# Fitting a minibinder to the helical face of a TetR regulator

The surface that this binder covered was a mostly helical face of a TetR family transcriptional regulator from Actinomycetes. Nonpolar side chains ran along its middle, with charged ones around the edges. The 65-residue minibinder laid two helices and their adjoining loops against it.

Target sequence: MEIGRRERNKQEKLARIRRAAGELFAERGHEAVTTQEIADRADVGAGTLFRYASTKAELLLMVYNDRFRAALAEGKRAATGSTPRDRVLALLAPIVRSNHEQLANGRVYQRELMFGDATERYRAEGLALVADLQNAIAAAIDRPGESEERARVVFAIFHLAVATAALDDLPVDETLDDIAAQLAVVTS

Starting binder: MDRDEYLAEQIKFIFFQISKYSGVSPEVIDKLLEAILNLLKNRNKGSDKLIKFLKDFFDELRRRR

This is the structural model for those sequences.
Amino acid sequence: MEIGRRERNKQEKLARIRRAAGELFAERGHEAVTTQEIADRADVGAGTLFRYASTKAELLLMVYNDRFRAALAEGKRAATGSTPRDRVLALLAPIVRSNHEQLANGRVYQRELMFGDATERYRAEGLALVADLQNAIAAAIDRPGESEERARVVFAIFHLAVATAALDDLPVDETLDDIAAQLAVVTS
Amino acid sequence: MDRDEYLAEQIKFIFFQISKYSGVSPEVIDKLLEAILNLLKNRNKGSDKLIKFLKDFFDELRRRR
């Protein structure tokens, strides 16, 4: 059964908007990109763009949720080692690496998740991904009766290490080393 | 934004996320404080004011538990 012409056209425009926003944010950083430039790259009118995302922050959330979802899926597939520590590191590494490709954008994304408008669709989707990450950490720990509490501490370690990397422009390997050092305490 | 303000915001967000999922045991609170302080000390990031704020905040969390 064929999707109706109107729905197909809407999906095509949204796909172009996602690609354009993702490319421009990667090329120039969130601060330097305007919504008009995104509309132009996507070959849509500015009014059309506004129908899909009302602010530049919402476009960033849309694009970076996609990146986070993909990195989390990769991490879940990688989390197969024999010890809780190895599984948690394997889970987190693709997410940390993805964030390090665009640290400045990652910092804005974190801030929008923390303090963005509670009614915004893409913020709610991003927070659901954070919850999914915490569940994945608990599964990787796999320590009956303790996994959820330990996963909360692991999430805190991960979040703060990423935040300090963004603040100080730390290399990805140093960020992963910082996480690994603190994980030994929590997963043993 | 001031470095201490940024770090304080991140730590507040962490506790907001953690507190959504029920109370945290005193042992987990202690491990979390230790991990946060170690990360800050390793990068020479924590001011005395921020460290005192964190210790007071964690002491309050232990009492509320």
């Amino acid at each position: 059964m064929e999707i109706g012409r109107r729905e197909r056209n809407k999906q095509e425009k949204l796909a172009r908007i996602r690609r354009a926003a993702g490319e421009l944010f990667a090329e120039r950083g969130h601060e330097a990109v305007t919504t008009q430039e995104i509309a132009d790259r996507a070959d849509v009118g500015a009014g059309t763009l506004f129908r899909y995302a009302s602010t530049k922050a919402e476009l960033l959330l849309m694009v970076y949720n996609d990146r986070f979802r993909a990195a989390l899926a990769e991490g879940k597939r990688a989390a197969t080692g024999s010890t809780p520590r190895d599984r948690v590191l394997a889970l987190l590494a693709p997410i940390v690496r993805s964030n390090h490709e665009q640290l400045a954008n990652g910092r804005v994304y974190q801030r929008e998740l923390m303090f963005g408008d509670a009614t915004e669709r893409y913020r709610a989707e991003g927070l659901a991904l954070v919850a999914d990450l915490q569940n994945a950490i608990a599964a990787a720990i796999d320590r009956p009766g303790e996994s959820e509490e330990r996963a909360r501490v692991v999430f805190a370690i991960f979040h703060l290490a990423v935040a300090t990397a963004a603040l100080d422009d730390l290399p990805v390997d140093e960020t992963l080393d910082d996480i690994a050092a603190q994980l030994a305490v929590v997963t043993s | 934004m001031d470095r201490d303000e940024y770090l304080a915001e991140q730590i507040k967000f962490i506790f907001f996320q953690i507190s959504k999922y029920s109370g945290v045991s005193p042992e987990v609170i202690d491990k979390l404080l230790e991990a946060i302080l170690n990360l800050l000390k390793n990068r020479n990031k924590g001011s005395d004011k921020l460290i005192k704020f964190l210790k007071d905040f964690f002491d309050e969390l232990r009492r509320r538990r």

Every structure and every verdict on binding here came from prediction, not measurement. Each design was built on the running best and compared with it. Residues belong to the binder unless they are marked as the target's.

## The helices and their adjoining loops

The first design made L32Q in helix 2, where leucine had rested against target V153. With this mutation, binding would probably be compromised, and the starting binder remained the running best. The variant could not be placed reliably on the target, but a polar amide was plausibly a poor substitute for leucine beside a nonpolar valine.

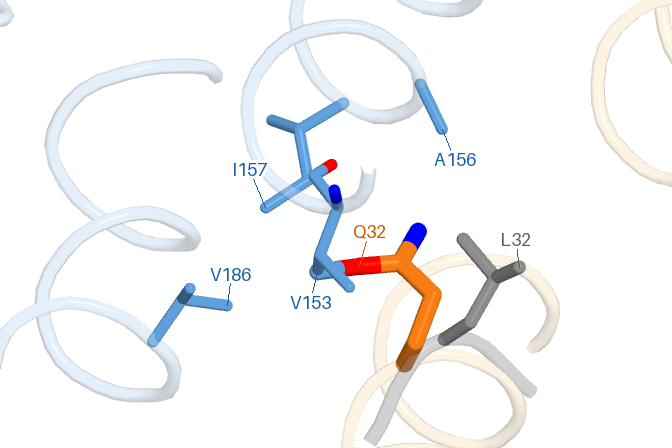
L32Q near target V153, A156 and I157, with the old side chain in gray, the new one in orange and target residues in blue. Dashes in these pictures mark polar contacts in a single prediction; the description keeps to bonds found in a majority of the models.

The next design paired I18W in helix 1 with S22Y in the following loop. I18 had only grazed target R152, and S22 had no lasting contact. Judged against the running best, the variant's predicted hold was looser, and it was dropped. No dependable binding arrangement emerged. The large rings may have crowded this edge, though neither was tested alone.

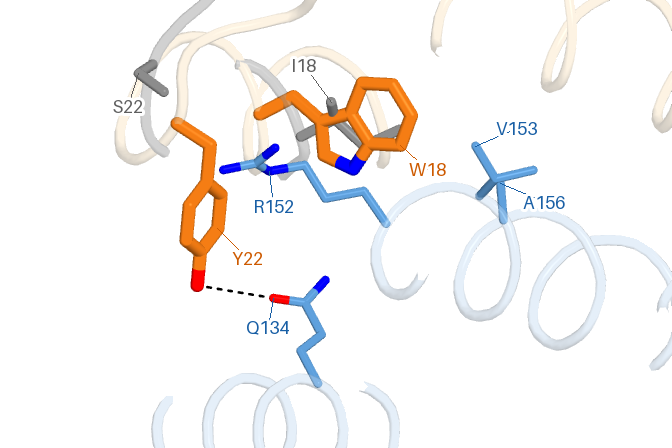
I18W and S22Y with target Q134, R152, V153 and A156.

K45Y changed the loop after helix 2, where lysine had lain against target D168 and formed a salt bridge with it. The modelled grip tightened, and the mutation was kept. Tyrosine packed against target T164, L167 and D168, hydrogen bonding to D168 and the backbone of T164. Elsewhere, S22 gained a hydrogen bond to target R152, as did R43 to the backbone of target E174. Broader packing with hydrogen bonds apparently outweighed the lost charge pair.

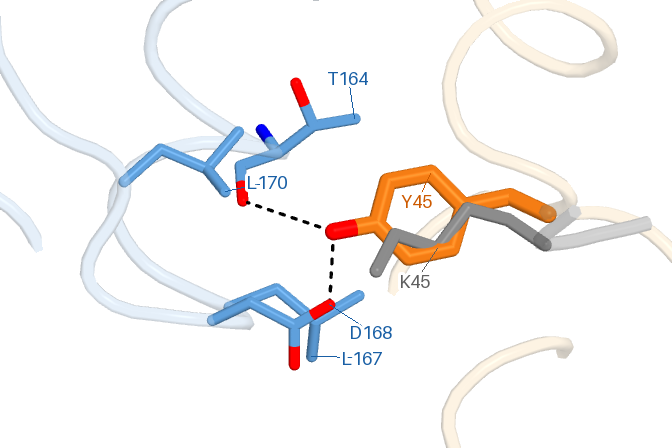
K45Y among target T164, L167, D168 and L170.

## The nonpolar middle and the turn between the helices

One design combined I14V, S22P, K31I and L39I. I14 had touched target A156 and H159, and S22 had hydrogen bonded to target R152. K31 had brushed target V153 and V185, while L39 had sat against target I157, L160, D178 and Q182. The predicted interaction was essentially undisturbed by these mutations, and none was carried forward.

V14 kept the same partners, and I31 packed against target V185 and V186. However, P22 lost the hydrogen bond, and I39 retained only target I157 and Q182. Gains and losses may have cancelled.

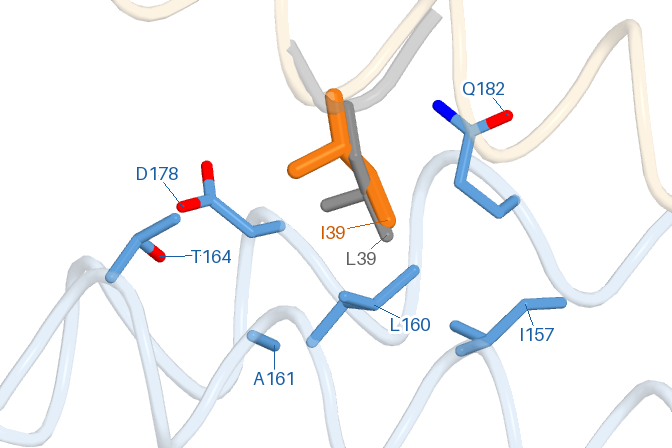
L39I beside target I157, L160, D178 and Q182.

I11M and V28I came next. I11, in helix 1, had scarcely reached target L160, and V28, in helix 2, had leaned on target E149. Against the running best, the pair was predicted to win on binding, and both were kept. M11 now packed against target L160, while I28 reached target R150 as well as E149. Other contacts shifted too: F13 met target F155 and the S25 backbone bonded to target E149, while I18 and S22 let go of target R152. The added reach probably filled spare room, though the credit could not be divided.

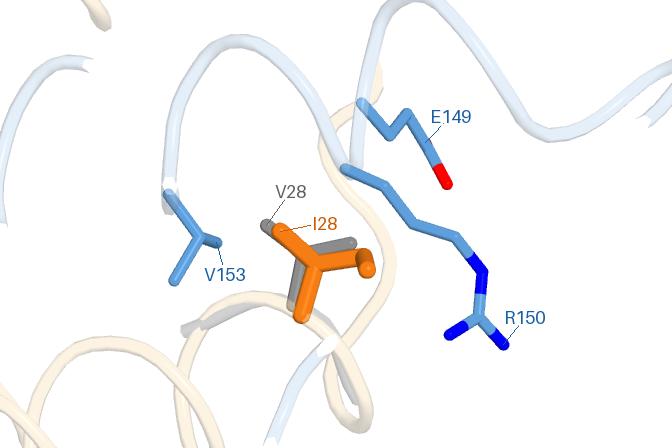
V28I beside target E149, R150 and V153.

Another design joined Y21V with K31I. Y21, in the turn, had rested on target R152. K31 had touched target V185 and V186 and bonded to the former's backbone, but its positive charge lay near target R150. The variant gave a predicted affinity gain and became the running best.

V21 nestled against target E148, E149 and R152, and I31 kept the packing on the target valines without the repulsion. Q17 and I18 also gained contact with target R152. A compact residue in the turn and an uncharged one beside the valines could each have helped.

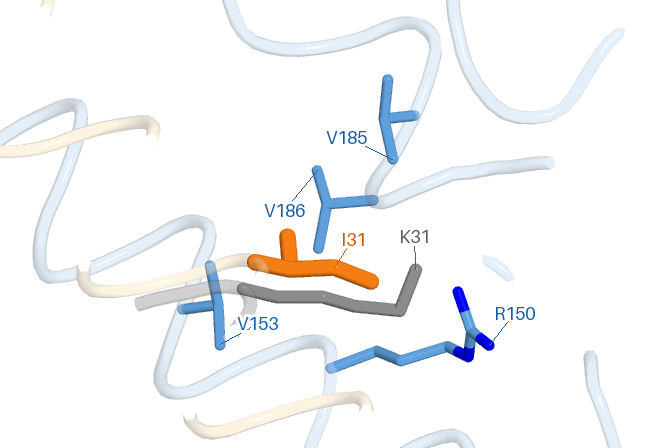
K31I with target R150, V153, V185 and V186.

L7K was then tried with L39I. L7, in helix 1, had covered target L167, and L39 still met target I157, L160, D178 and Q182. With both mutations, binding would probably be severely compromised, so neither was kept. The prediction gave no trustworthy placement. Since L39I had already appeared in a design that tied, suspicion fell more on the charge that L7K put beside a target leucine, but this was not isolated.

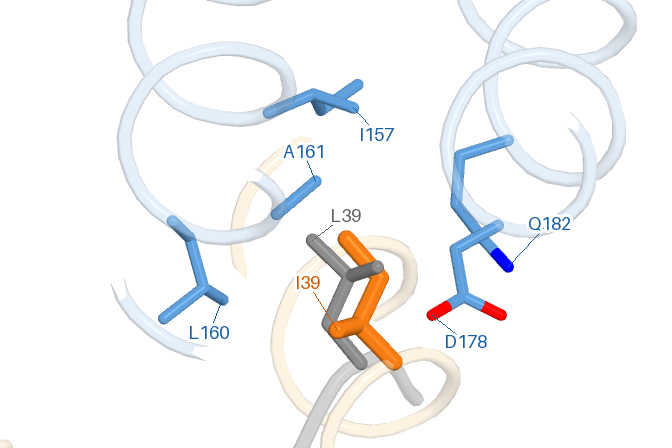
L39I with target I157, L160, A161, D178 and Q182.

I14V was also made alone, shortening the helix 1 side chain that lay on target A156 and H159. Its computed hold was looser than that of the running best, and isoleucine stayed. Valine kept both partners and even added target L160, so the contacts did not explain the loss. One less carbon may have left the space less snugly filled, a cost that other mutations could have masked earlier.

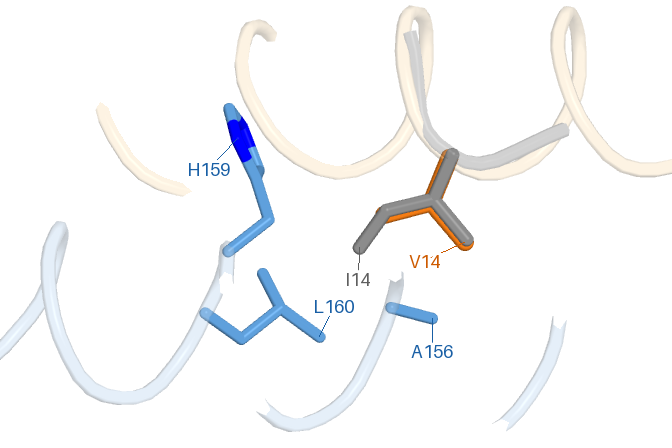
I14V against target A156, H159 and L160.

## The charged and polar rim

The next design carried Q17E, I18L, E27R and Y45Q. Q17, in helix 1, had packed against target F155, with a hydrogen bond to target Q134 and a backbone hydrogen bond to target R152. I18 had touched that same arginine, E27 in helix 2 had paired with target R150, and Y45 had covered target T164, L167 and D168. The predicted grip tightened, and all four mutations were carried forward.

E17 kept the glutamine's contacts and added a salt bridge to target R152, which L18 still touched. Q45 retained packing on target T164 and the hydrogen bond to target D168. R27, in contrast, put like charge near target R150. The new salt bridge was a plausible source of the gain, but a winning set can include unhelpful members.

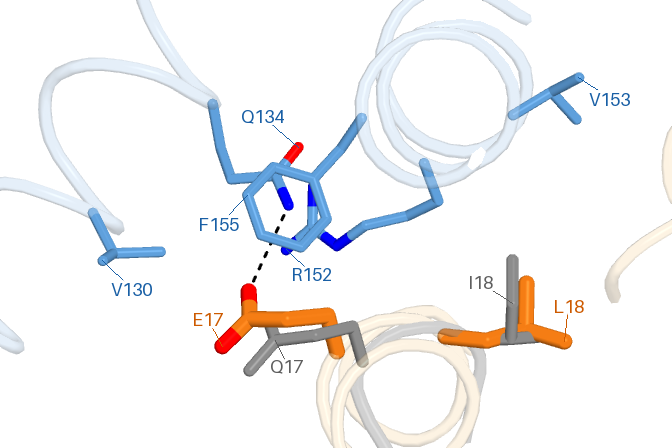
Q17E and I18L near target Q134, R152 and F155.

Y6L and E17G both altered helix 1. Y6 had lain against target R107, A163 and L167, bonding to the alanine's backbone, while E17 had engaged target Q134, R152 and F155. Due to this pair, the modelled interaction was badly undermined, and the design was discarded. Its position on the target was uncertain. Losing the ring and the glutamate probably weakened separate anchors, and glycine also tends to destabilize helices.

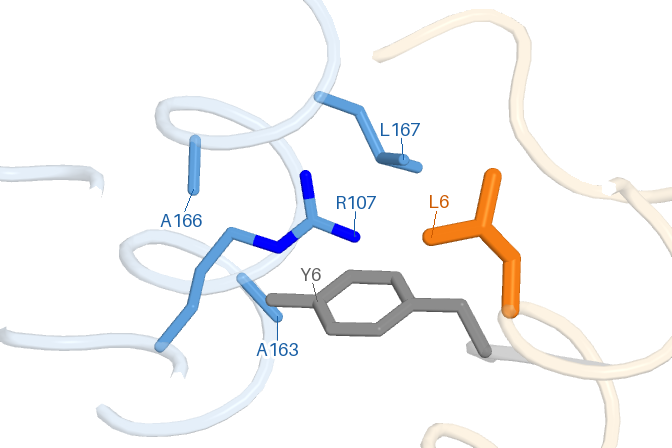
Y6L, with the variant laid onto the earlier design's pose, near target R107, A163 and L167.

E17Q was combined with A35Q. E17 had made the salt bridge to target R152, and A35, in helix 2, had sat against target I157. Against the running best, the pair was expected to lose heavily on binding and was dropped. Q17 kept only its packing on target F155. Q35 touched target I157, Q182 and V185 and made a backbone hydrogen bond to the target glutamine, while N38 lost its own bond there. Earlier running bests had carried Q17, so the bulkier residue at 35 may have shared the blame by shifting the fit.

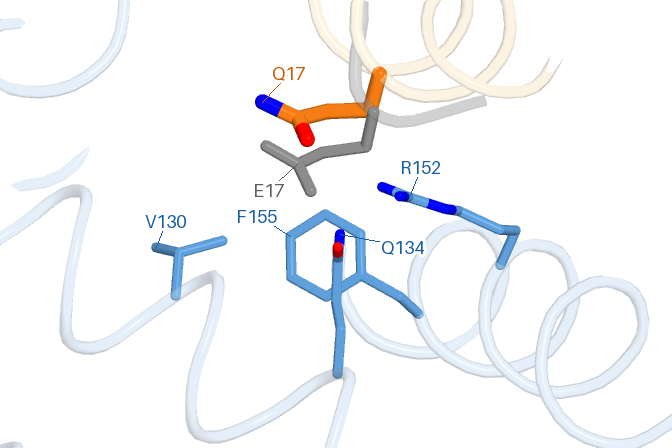
E17Q with target V130, Q134, R152 and F155.

V21R and Q45L changed both loops. V21 had contacted target E148, E149 and R152, while Q45 had touched target T164 and bonded to target D168. The result was a predicted affinity loss, and the running best stood. R21 packed only against target R152, bringing positive charges together, and L45 kept target T164 but lost the hydrogen bond. Either change could have outweighed a new salt bridge between R27 and target E146.

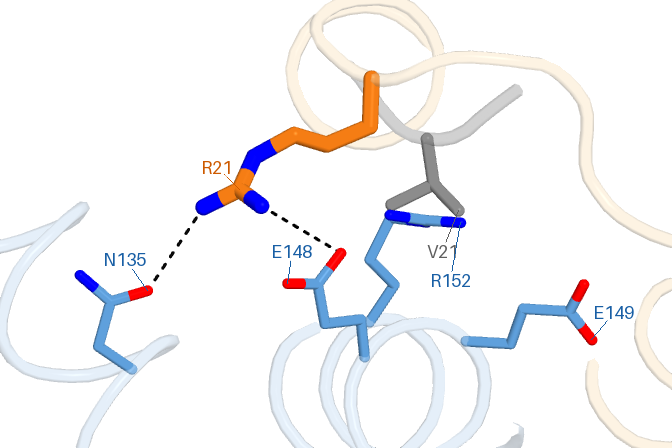
V21R near target E148, E149 and R152.

## The target helix from A156 to L167

Y6F removed the hydroxyl from the tyrosine that packed against target R107, A163 and L167 and bonded to the backbone of target A163. With this mutation, binding would probably be about unchanged, and tyrosine stayed. Phenylalanine kept the packing without the hydrogen bond, suggesting that the ring did most of the work.

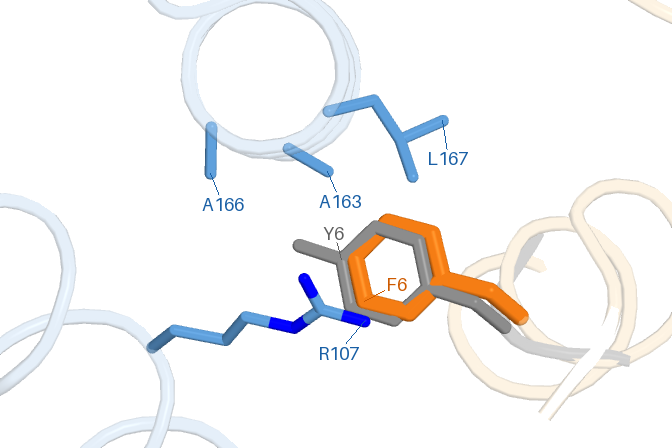
Y6F beside target R107, A163, A166 and L167.

S25V was paired with L39Y. The backbone of S25, in the turn, had bonded to target E149, and L39 had fitted among target I157, L160, D178 and Q182. Judged against the running best, the predicted hold was far looser, and both were rejected. No reliable complex was available to inspect. Tyrosine may have been too large for the site, or branched valine may have strained the turn.

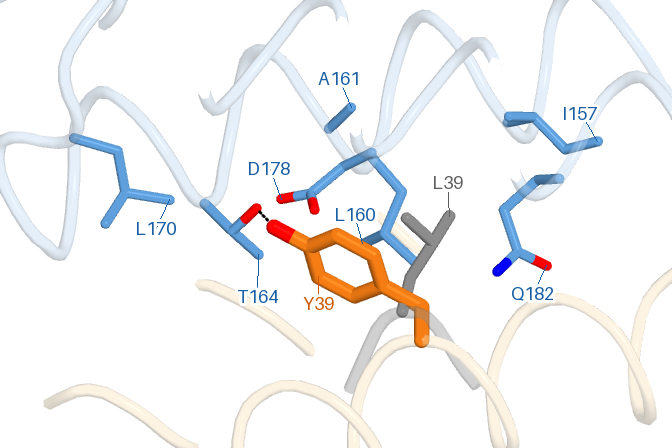
L39Y among target I157, L160, T164, D178 and Q182.

I36L reshaped a helix 2 side chain that had touched target L160. The modelled grip neither tightened nor loosened appreciably, and isoleucine was retained. Leucine reached target A156 as well as L160, so this position seemed to accept either nonpolar shape.

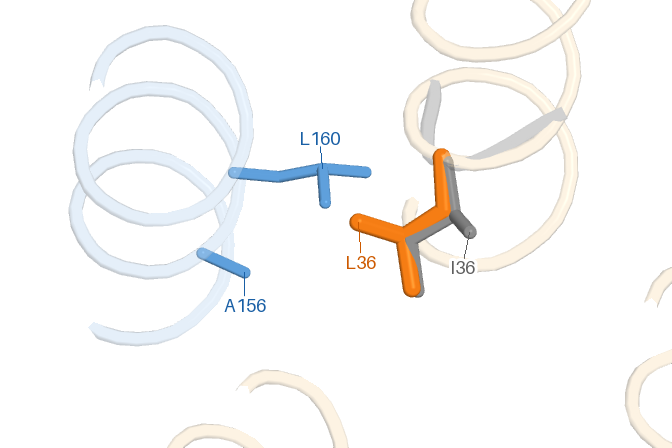
I36L beside target A156 and L160.

## The whole interface

The overall best design carried I11M, Q17E, I18L, Y21V, E27R, V28I, K31I and K45Q, the last reached by way of tyrosine. It was predicted to bind far better than the starting binder, and its interface was modelled with confidence.

Final binder: MDRDEYLAEQMKFIFFELSKVSGVSPRIIDILLEAILNLLKNRNQGSDKLIKFLKDFFDELRRRR

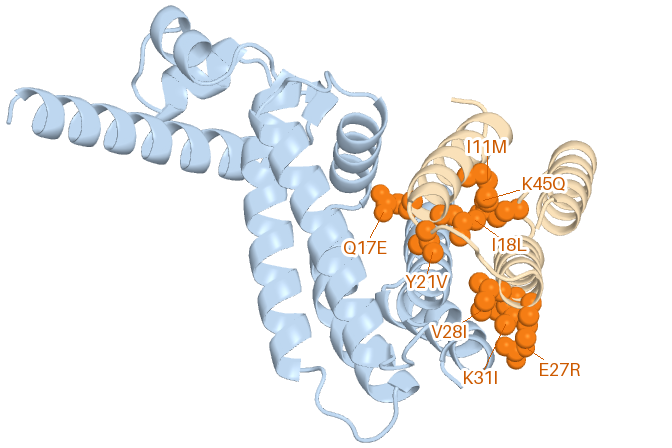
The final complex, with the target in pale blue, the binder in pale orange and side chains that differ from the start as orange spheres.

The predictions favored a closely fitted nonpolar strip over the target's V153, A156, I157, L160 and L167, supplied by binder L7, M11, I14, L32, A35, L39 and either isoleucine or leucine at 36. I28 and I31 extended the packing, and position 6 was served about equally by tyrosine or phenylalanine. At the rim, they favored designs with glutamate at 17 facing target R152, a compact residue at 21, and a side chain at 45 able to hydrogen bond to target D168.

They disfavored a polar amide at 32 and a shorter side chain at 14. On the less certain evidence of combined mutations, they also argued against positive charge at 7 or 21, loss of the ring at 6, glycine at 17, and added bulk at 18, 22, 25, 35 or 39.